# Designing a minibinder for FlbT

The target is the flagellum biosynthesis protein FlbT from Alphaproteobacteria.

Target sequence: MPLLIDFKSGDKLIINGSVLENIGGNTKILVHNNSAILREKEVLSHEDAQTPASRVYYELQNAYILLDPTERDESLKRFDQRLNEFIAACPNALDIALKVRDHVQNERVYKGLKEAQNLIKYESNVLAQFSKQLKAFLAENEQDETNSIDSDTVVDDIS

Starting binder: MEWKYIKEFFKEYLEEFIKKSKKKTKKELKELIKEFFEEHKNSKNSLAVFGVVQYMMEIIKKKN

Co-folded model of the target and the binder:
């Protein structure tokens, strides 16, 4: 089934490892063959892949767009490794991680990429909630510390 | 490799934090947490940093 792509002026996309840029007016293109396609807004740079979930996405992205079979296989191996590391660090996101793995194992790599975006969103939410919890902890315990006597005056009892 | 290094680094830091928790005040320990988080919040293992900080917070909460 052909894929219809809205390709606006200035947009870039990757198709089968080639980068296309629209330097004209807004248009639409129809891709008739099965192709590895990724829009610029879906591309994660190596520089931006600095979290466990983003590293999962990055390796899977490379496995999806790279032409060389050896490089694809290496990226898939790193993807598996990054996904296992993520699961170990964040077991509460196991459902999302398993959906990513399932898509990749069934050769639905693009769907795997879209699900990995959900992994990134989950990670971002966890980190945001943690930041709020840390700020509250530091503020709450600062009040407790202000009301507490310094421990410098403690005398040890020998038992 | 990079993951392994970060786990070993955090393990050693946590062991030192536990030792310091016996000698330092809660305020001093909170400053150590703050410094650790600021240093590592953008690391490649941000979720592991989260877990380590939560563990250090629990140590402080149990300290009296």
């Amino acid at each position: 089934m052909p894929l219809l792509i809205d390709f606006k002026s200035g947009d870039k996309l990757i198709i089968n490892g080639s980068v296309l840029e629209n330097i004209g007016g807004n248009t639409k293109i129809l891709v008739h063959n099965n192709s590895a396609i990724l829009r610029e807004k879906e591309v994660l740079s190596h520089e931006d892949a600095q979290t466990p979930a983003s590293r999962v996405y990055y390796e899977l992205q490379n496995a999806y767009i790279l032409l060389d079979p050896t490089e694809r296989d290496e990226s898939l191996k790193r993807f598996d490794q990054r996904l296992n590391e993520f699961i170990a660090a964040c077991p509460n996101a196991l459902d999302i991680a398993l959906k990513v793995r399932d898509h990749v194992q069934n050769e639905r790599v693009y769907k795997g990429l879209k699900e990995a975006q959900n992994l990134i969103k989950y990670e971002s939410n966890v980190l945001a909630q943690f930041s709020k919890q840390l700020k509250a902890f530091l503020a709450e315990n600062e009040q407790d510390e202000t009301n507490s006597i310094d421990s410098d005056t403690v005398v040890d009892d020998i038992s | 490799m990079e993951w392994k290094y970060i786990k070993e680094f955090f393990k050693e830091y946590l062991e030192e934090f536990i030792k310091k928790s016996k000698k330092k005040t809660k305020k001093e320990l909170k400053e150590l947490i703050k410094e650790f988080f600021e240093e590592h919040k953008n690391s490649k293992n941000s979720l592991a940093v989260f877990g380590v900080v939560q563990y250090m917070m629990e140590i402080i909460k149990k300290k009296n």

All structures and outcomes here are computed rather than measured, with each effect judged by comparing predicted interfaces.

1. The first variant, N45D+Q54E, puts acids in a loop and in the third helix of the starting binder, our initial parent. The parent has no reliable placement on FlbT, so neither old residue has known partners. Predicted binding is essentially unchanged. The variant's placement is also uncertain, and neither change is kept.

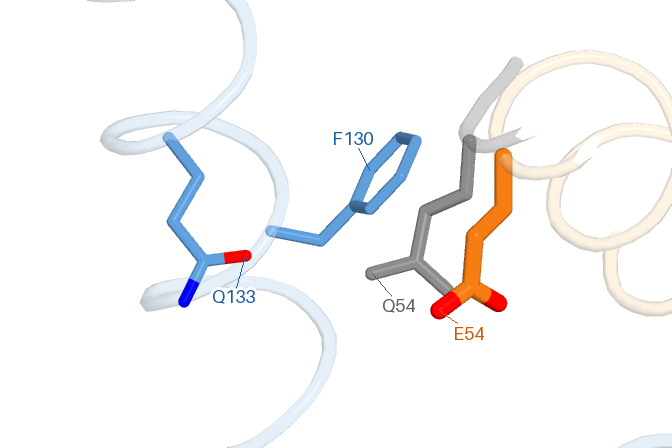
Q54E near target F130 and Q133, with the old side chain in gray, the new one in orange and target residues in blue. The close-ups each come from a single predicted structure, whose polar contacts are dashed; the discussion ignores those that don't recur across predictions.

2. E2N replaces a glutamate near the binder's N-terminus, whose contacts cannot be assigned, with a shorter, neutral asparagine. The modelled interface is about as good as before. Removing this charge still leaves the binder without a defined site, and the parent stays.

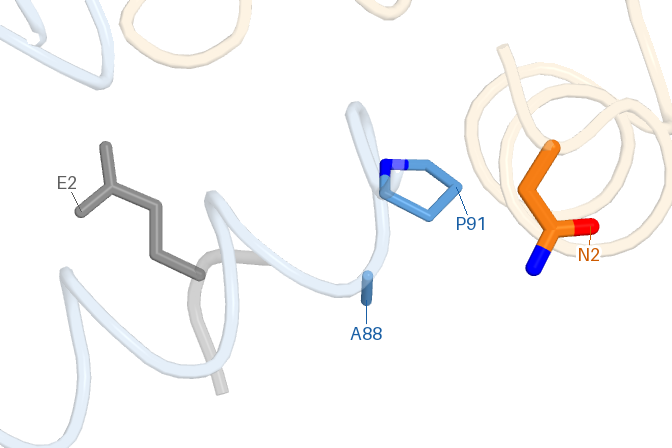
E2N near target A88 and P91, with the old binder overlaid on the new pose.

3. K26S+L47K+K61G removes lysines from the binder's second and third helices and puts one in place of a third-helix leucine. None of the old residues has trustworthy contacts. Predicted binding is weaker, and the changes are dropped. Neither structure is dependable enough to show why.

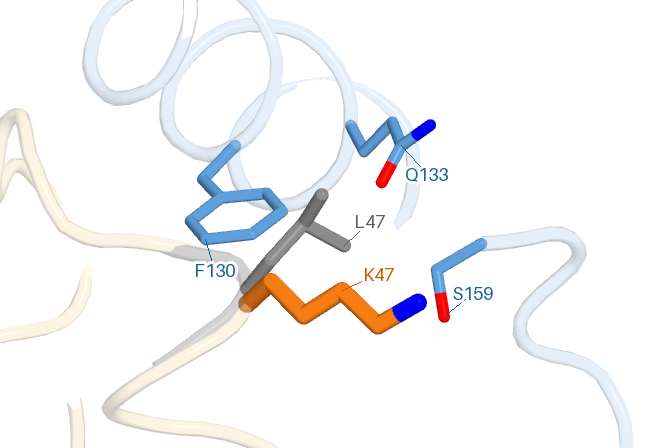
L47K with target F130, Q133 and S159, the old binder superimposed on the new pose.

4. L47F+F50L swaps a leucine and a phenylalanine about a turn apart in the third helix, again with no established partners. The swap is predicted to boost binding greatly, and this variant becomes the parent. The binder now has a defined site: its F47 nestles among target P52, F86, A89, C90, E123 and V126, while its L50 lies against target L127 and F130. An aromatic ring may fill that largely nonpolar pocket better, and leucine may fit more easily beside the target's F130, but the two contributions cannot be separated.

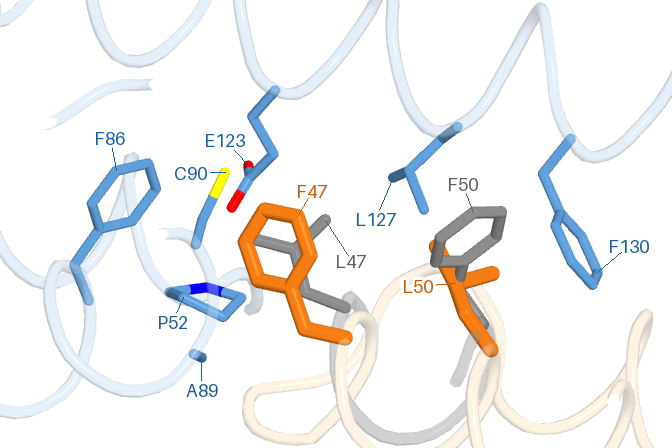
L47F+F50L with target P52, F86, A89, C90, E123, L127 and F130.

5. F47V+K61G alters both ends of the third helix, where F47 occupies the pocket around target P52 and F86, and K61 rests on target F137. The modelled interface deteriorates sharply, so the parent stands. The binder can no longer be placed with confidence. Valine may be too small for the pocket, and glycine both removes a contacting side chain and tends to loosen helices, so either could be responsible.

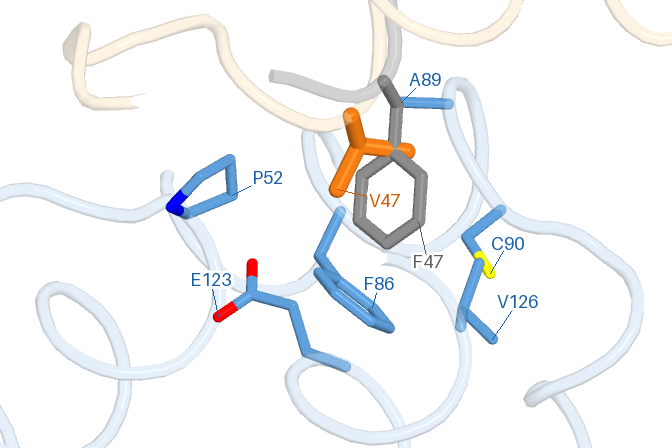
F47V among target P52, F86, A89, C90, E123 and V126.

6. K44E reverses a charge in the loop before the binder's third helix. The lysine lies against target R55 and shares a backbone-to-backbone hydrogen bond with target Q50. The change is predicted to diminish binding and is set aside. Glutamate keeps both contacts and adds a salt bridge to R55, which looks favorable, so the local contacts do not explain the result. The binder also moves on the target, perhaps at a cost elsewhere.

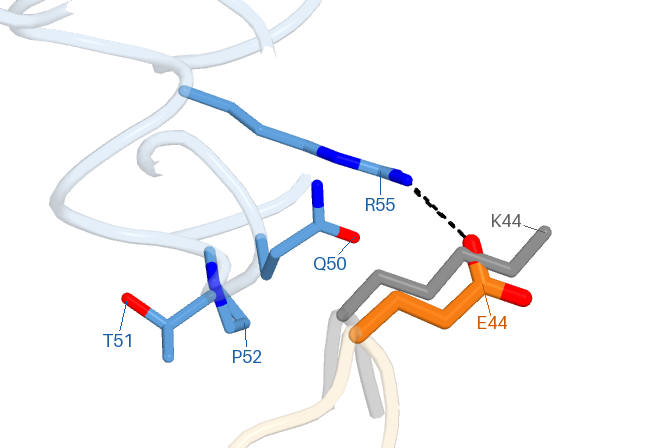
K44E beside target Q50, T51, P52 and R55.

7. K26L+F47Y replaces a second-helix lysine that only grazes target E145 and adds a hydroxyl to the ring seated by target P52, F86 and C90. Predicted binding is much weaker, and neither change survives. The variant's position is too uncertain to read contacts from. A polar hydroxyl may be unwelcome in the pocket, though this pair alone cannot assign blame.

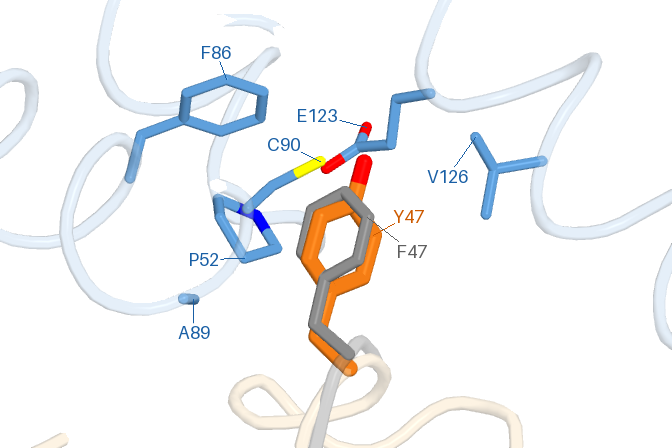
F47Y with target P52, F86, A89, C90, E123 and V126.

8. I60F enlarges a residue late in the third helix, where isoleucine leans on target F137. The modelled interface deteriorates badly, and isoleucine stays. No reliable arrangement of the two proteins remains. Aromatic rings can stack well, but here the longer, rigid side chain may simply lack room.

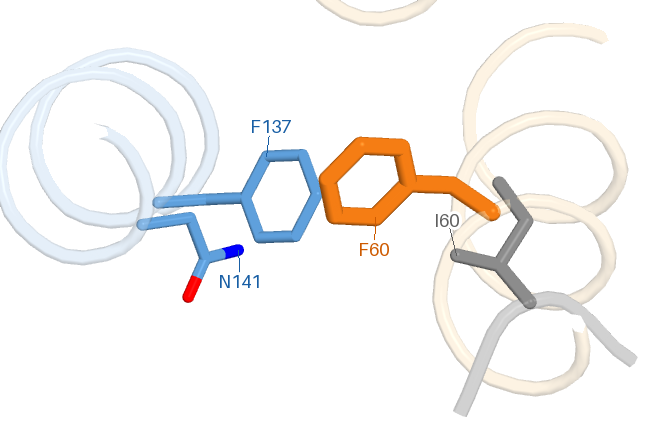
I60F near target F137 and N141.

9. F37E puts an acid in the second helix, replacing a ring that contacts target F130, S131 and L134. This is predicted to diminish binding severely, and the parent is retained. Glutamate reaches only L134. The binder also repositions, with its K44 trading the usual contacts at target Q50 and R55 for a backbone hydrogen bond to R55. A charged group probably makes a poor cover for this mostly hydrophobic stretch of target helix.

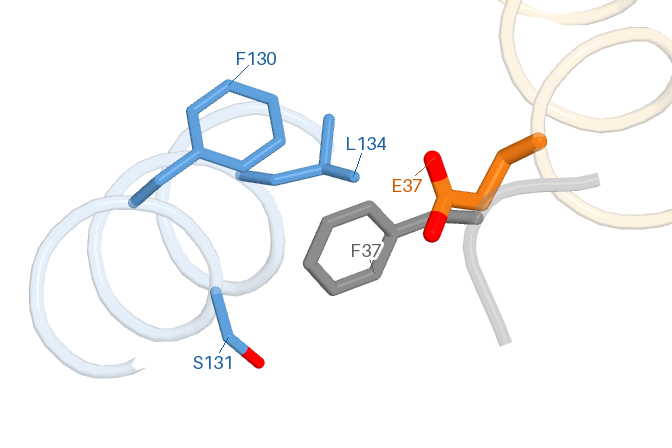
F37E against target F130, S131 and L134.

10. E2D+T25I changes two binder loop residues: E2 has no consistent partner, and T25 just brushes target E145. Predicted binding is far weaker, so both are discarded. The variant loses its defined placement, which such marginal contacts do not explain. One possibility is an effect on the binder's own fold, since a threonine just before a helix often caps it.

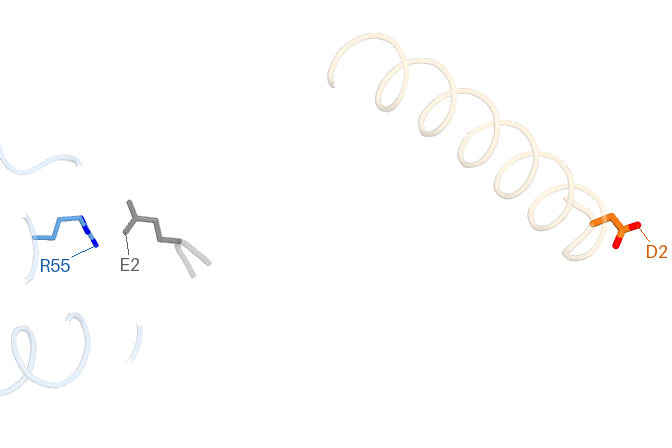
E2D with target R55, the variant overlaid on the parent's pose.

11. F47Y+I60P changes the ring in the pocket by target F86 along with the isoleucine that meets target F137. The modelled interface deteriorates drastically, leaving the parent in place. New contacts cannot be assigned reliably. Proline lacks the backbone hydrogen that a helix needs and may disrupt the end of the third helix, on top of any cost from the tyrosine.

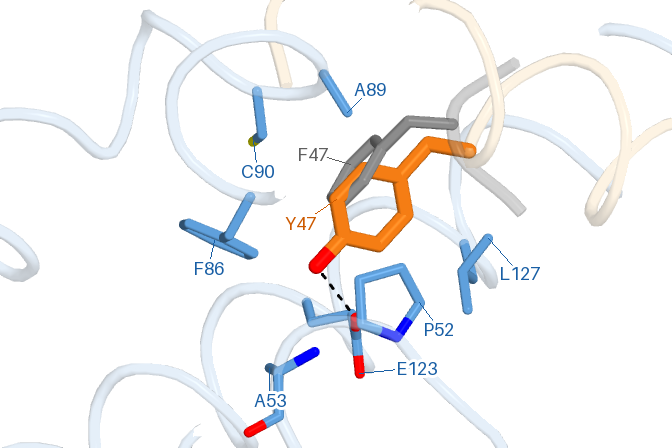
F47Y surrounded by target P52, A53, F86, A89, C90, E123 and L127.

12. L50E introduces a charge in the third helix where leucine touches target L127 and F130. Predicted binding is a great deal weaker, and leucine is kept. The glutamate still meets F130 but loses L127, and the binder sits differently. The likely problem is the cost of drawing a carboxylate out of water and onto nonpolar side chains.

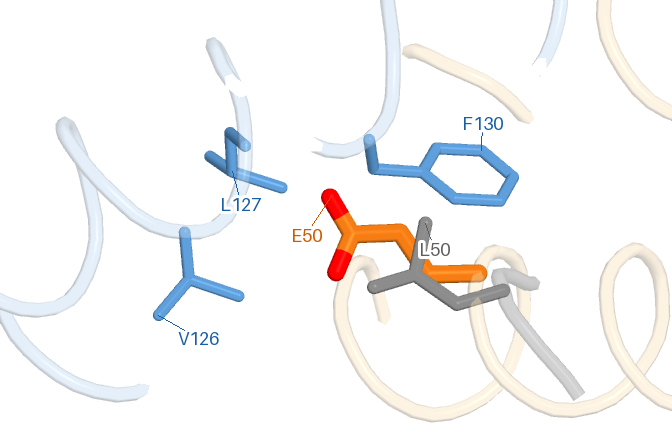
L50E beside target V126, L127 and F130.

13. K26R+K27E+I33F reworks the second helix. In the parent, K26 skims target E145, K27 lies against it, and I33 makes only glancing contact with target L134. Together the changes are predicted to diminish binding greatly, and none is adopted. With the variant's placement unresolved, the reasons are guesses: the new glutamate could repel E145, or the phenylalanine could crowd the binder's core.

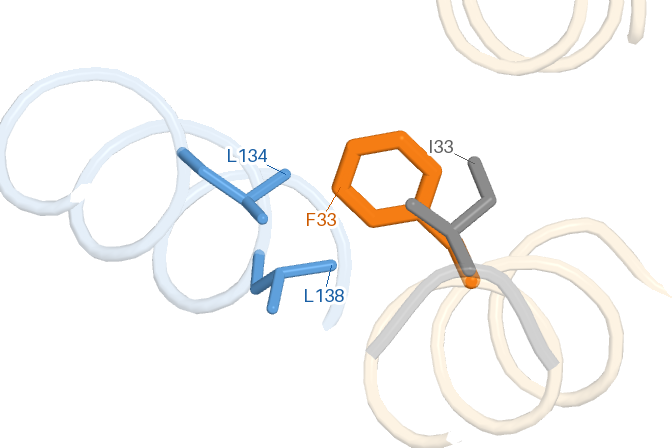
I33F near target L134 and L138, with the variant superimposed on the parent's pose.

14. F47Y now appears alone, at the ring enclosed by target P52, F86, A89, C90, E123 and V126. Predicted binding is far weaker, so phenylalanine remains. The binder has no dependable position, showing that the added hydroxyl is sufficient to cause the kind of loss seen in variants 7 and 11, though their other changes may also do harm. The pocket probably lacks the space or a well-placed hydrogen-bond partner for it.

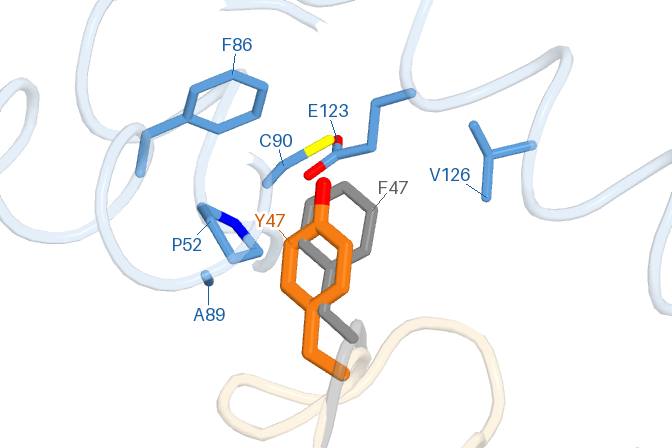
F47Y amid target P52, F86, A89, C90, E123 and V126.

15. K30W+S43T pairs a second-helix change with a loop change. K30 runs along target F137, L138 and N141 and hydrogen-bonds to the backbone of the latter two, while S43 lightly brushes target Q50, T51 and P52. The modelled interface deteriorates steeply, and the pair is dropped. No trustworthy contacts emerge. Bulky tryptophan probably cannot reproduce lysine's hydrogen bonds, although its effect is not isolated from the milder S43T.

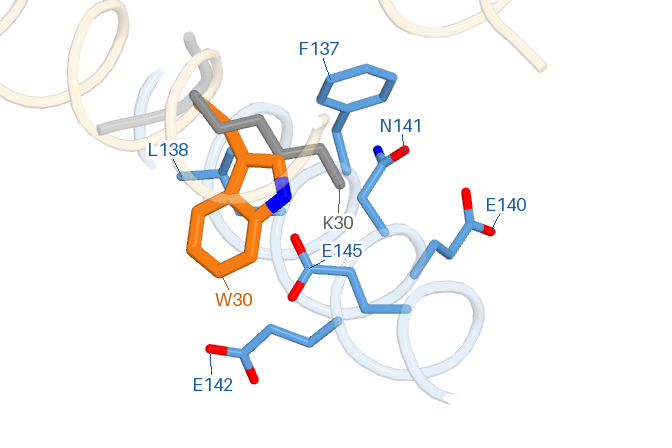
K30W with target F137, L138, E140, N141, E142 and E145.

16. K30D+Q54D replaces the same lysine, with its bonds to the backbone of target L138 and N141, and a third-helix glutamine at the edge of target F130. Predicted binding is much weaker, and the parent carries on. Where the variant sits is unclear. Aspartate is short and cannot donate lysine's hydrogen bonds, and at position 30 it may be repelled by nearby target glutamates, but a charge beside F130 could also contribute.

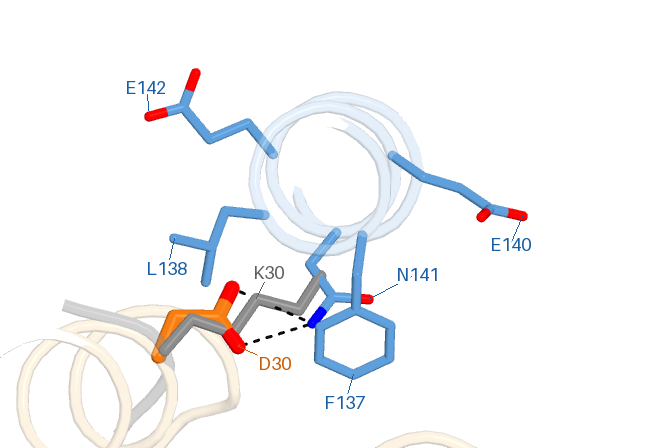
K30D near target F137, L138, E140, N141 and E142.

17. S43T+K44E+K61R alters the loop and the end of the third helix. S43 grazes target Q50, T51 and P52, K44 contacts target Q50 and R55, and K61 leans on target F137. The modelled interface improves, and this variant becomes the parent. T43 and R61 keep their predecessors' partners, while E44 retains its contacts and adds the salt bridge to R55. That bridge also forms in variant 6, where predicted binding is weaker, so it cannot explain the gain by itself. Threonine might steady the loop, or arginine might lie better against the F137 ring, but the credit belongs to the combination.

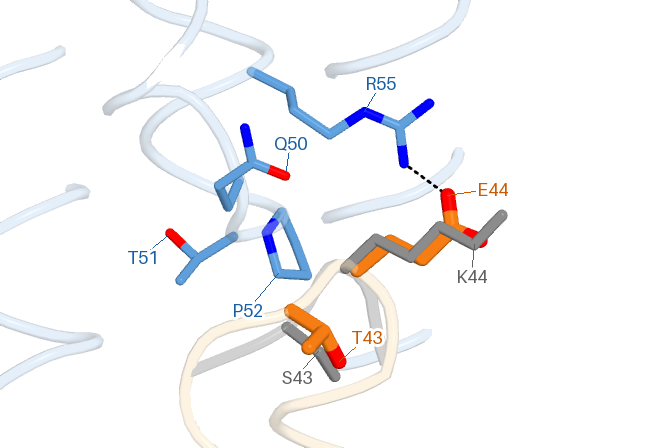
S43T+K44E beside target Q50, T51, P52 and R55.

18. S46L replaces a small polar residue at the start of the third helix, where it touches target L127. The change is predicted to boost binding and is kept. Leucine reaches target P52 and E123 instead, which also border the binder's F47. Elsewhere, binder Y5 gains target A89 and binder F37 gains L127, while binder F47 and L50 lose V126 and L127, respectively. The larger nonpolar side chain plausibly covers the pocket's rim, though these surrounding adjustments may matter too.

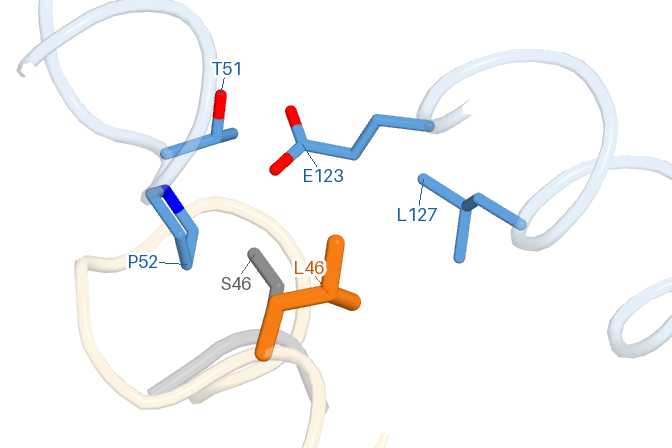
S46L with target T51, P52, E123 and L127.

The best design overall is variant 18, which carries S43T+K44E+S46L+L47F+F50L+K61R. Its interface is modelled with confidence, and its predicted binding is far stronger than that of the starting binder.

Final sequence: MEWKYIKEFFKEYLEEFIKKSKKKTKKELKELIKEFFEEHKNTENLFAVLGVVQYMMEIIRKKN

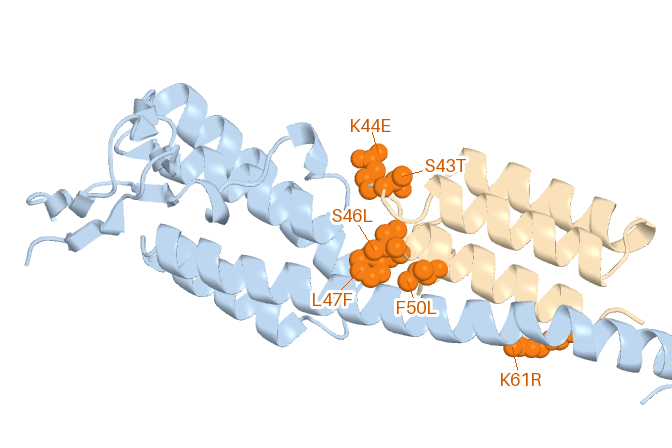
The final complex, with the target in pale blue, the binder in pale orange and side chains that differ from the start as orange spheres.

The predictions favor a binder that fills the pocket formed by target P52, F86, A89, C90 and E123 and covers the nonpolar helical face running through target L127, F130, L134, F137 and L138. Phenylalanine is the preferred pocket residue among those tried at binder position 47, with leucine beside it at 46. Along the helical face, the predictions favor hydrophobic side chains of fitting size: phenylalanine at binder position 37, leucine at 50 and isoleucine at 60. Binder V53 and M57 lie on the same face, although neither is varied here.

Around this core, the favored design uses polar side chains. Binder K30 lies along target F137 and L138 and, in the final model, hydrogen-bonds to the F137 backbone, while binder Y5 bonds to the backbone of target A88. Binder E44 links to target Q50 and R55, but it is favored only in the variant that also brings T43 and R61.

The clearest things to avoid, each predicted to diminish binding greatly on its own, are tyrosine at binder position 47, glutamate at 37 or 50, and phenylalanine at 60. Shrinking F47, replacing K30, and putting proline or glycine near the end of the third helix also look risky, though that evidence comes from combined changes. Above all, the predictions favor a snug, uncharged center, with charged groups kept to the edges.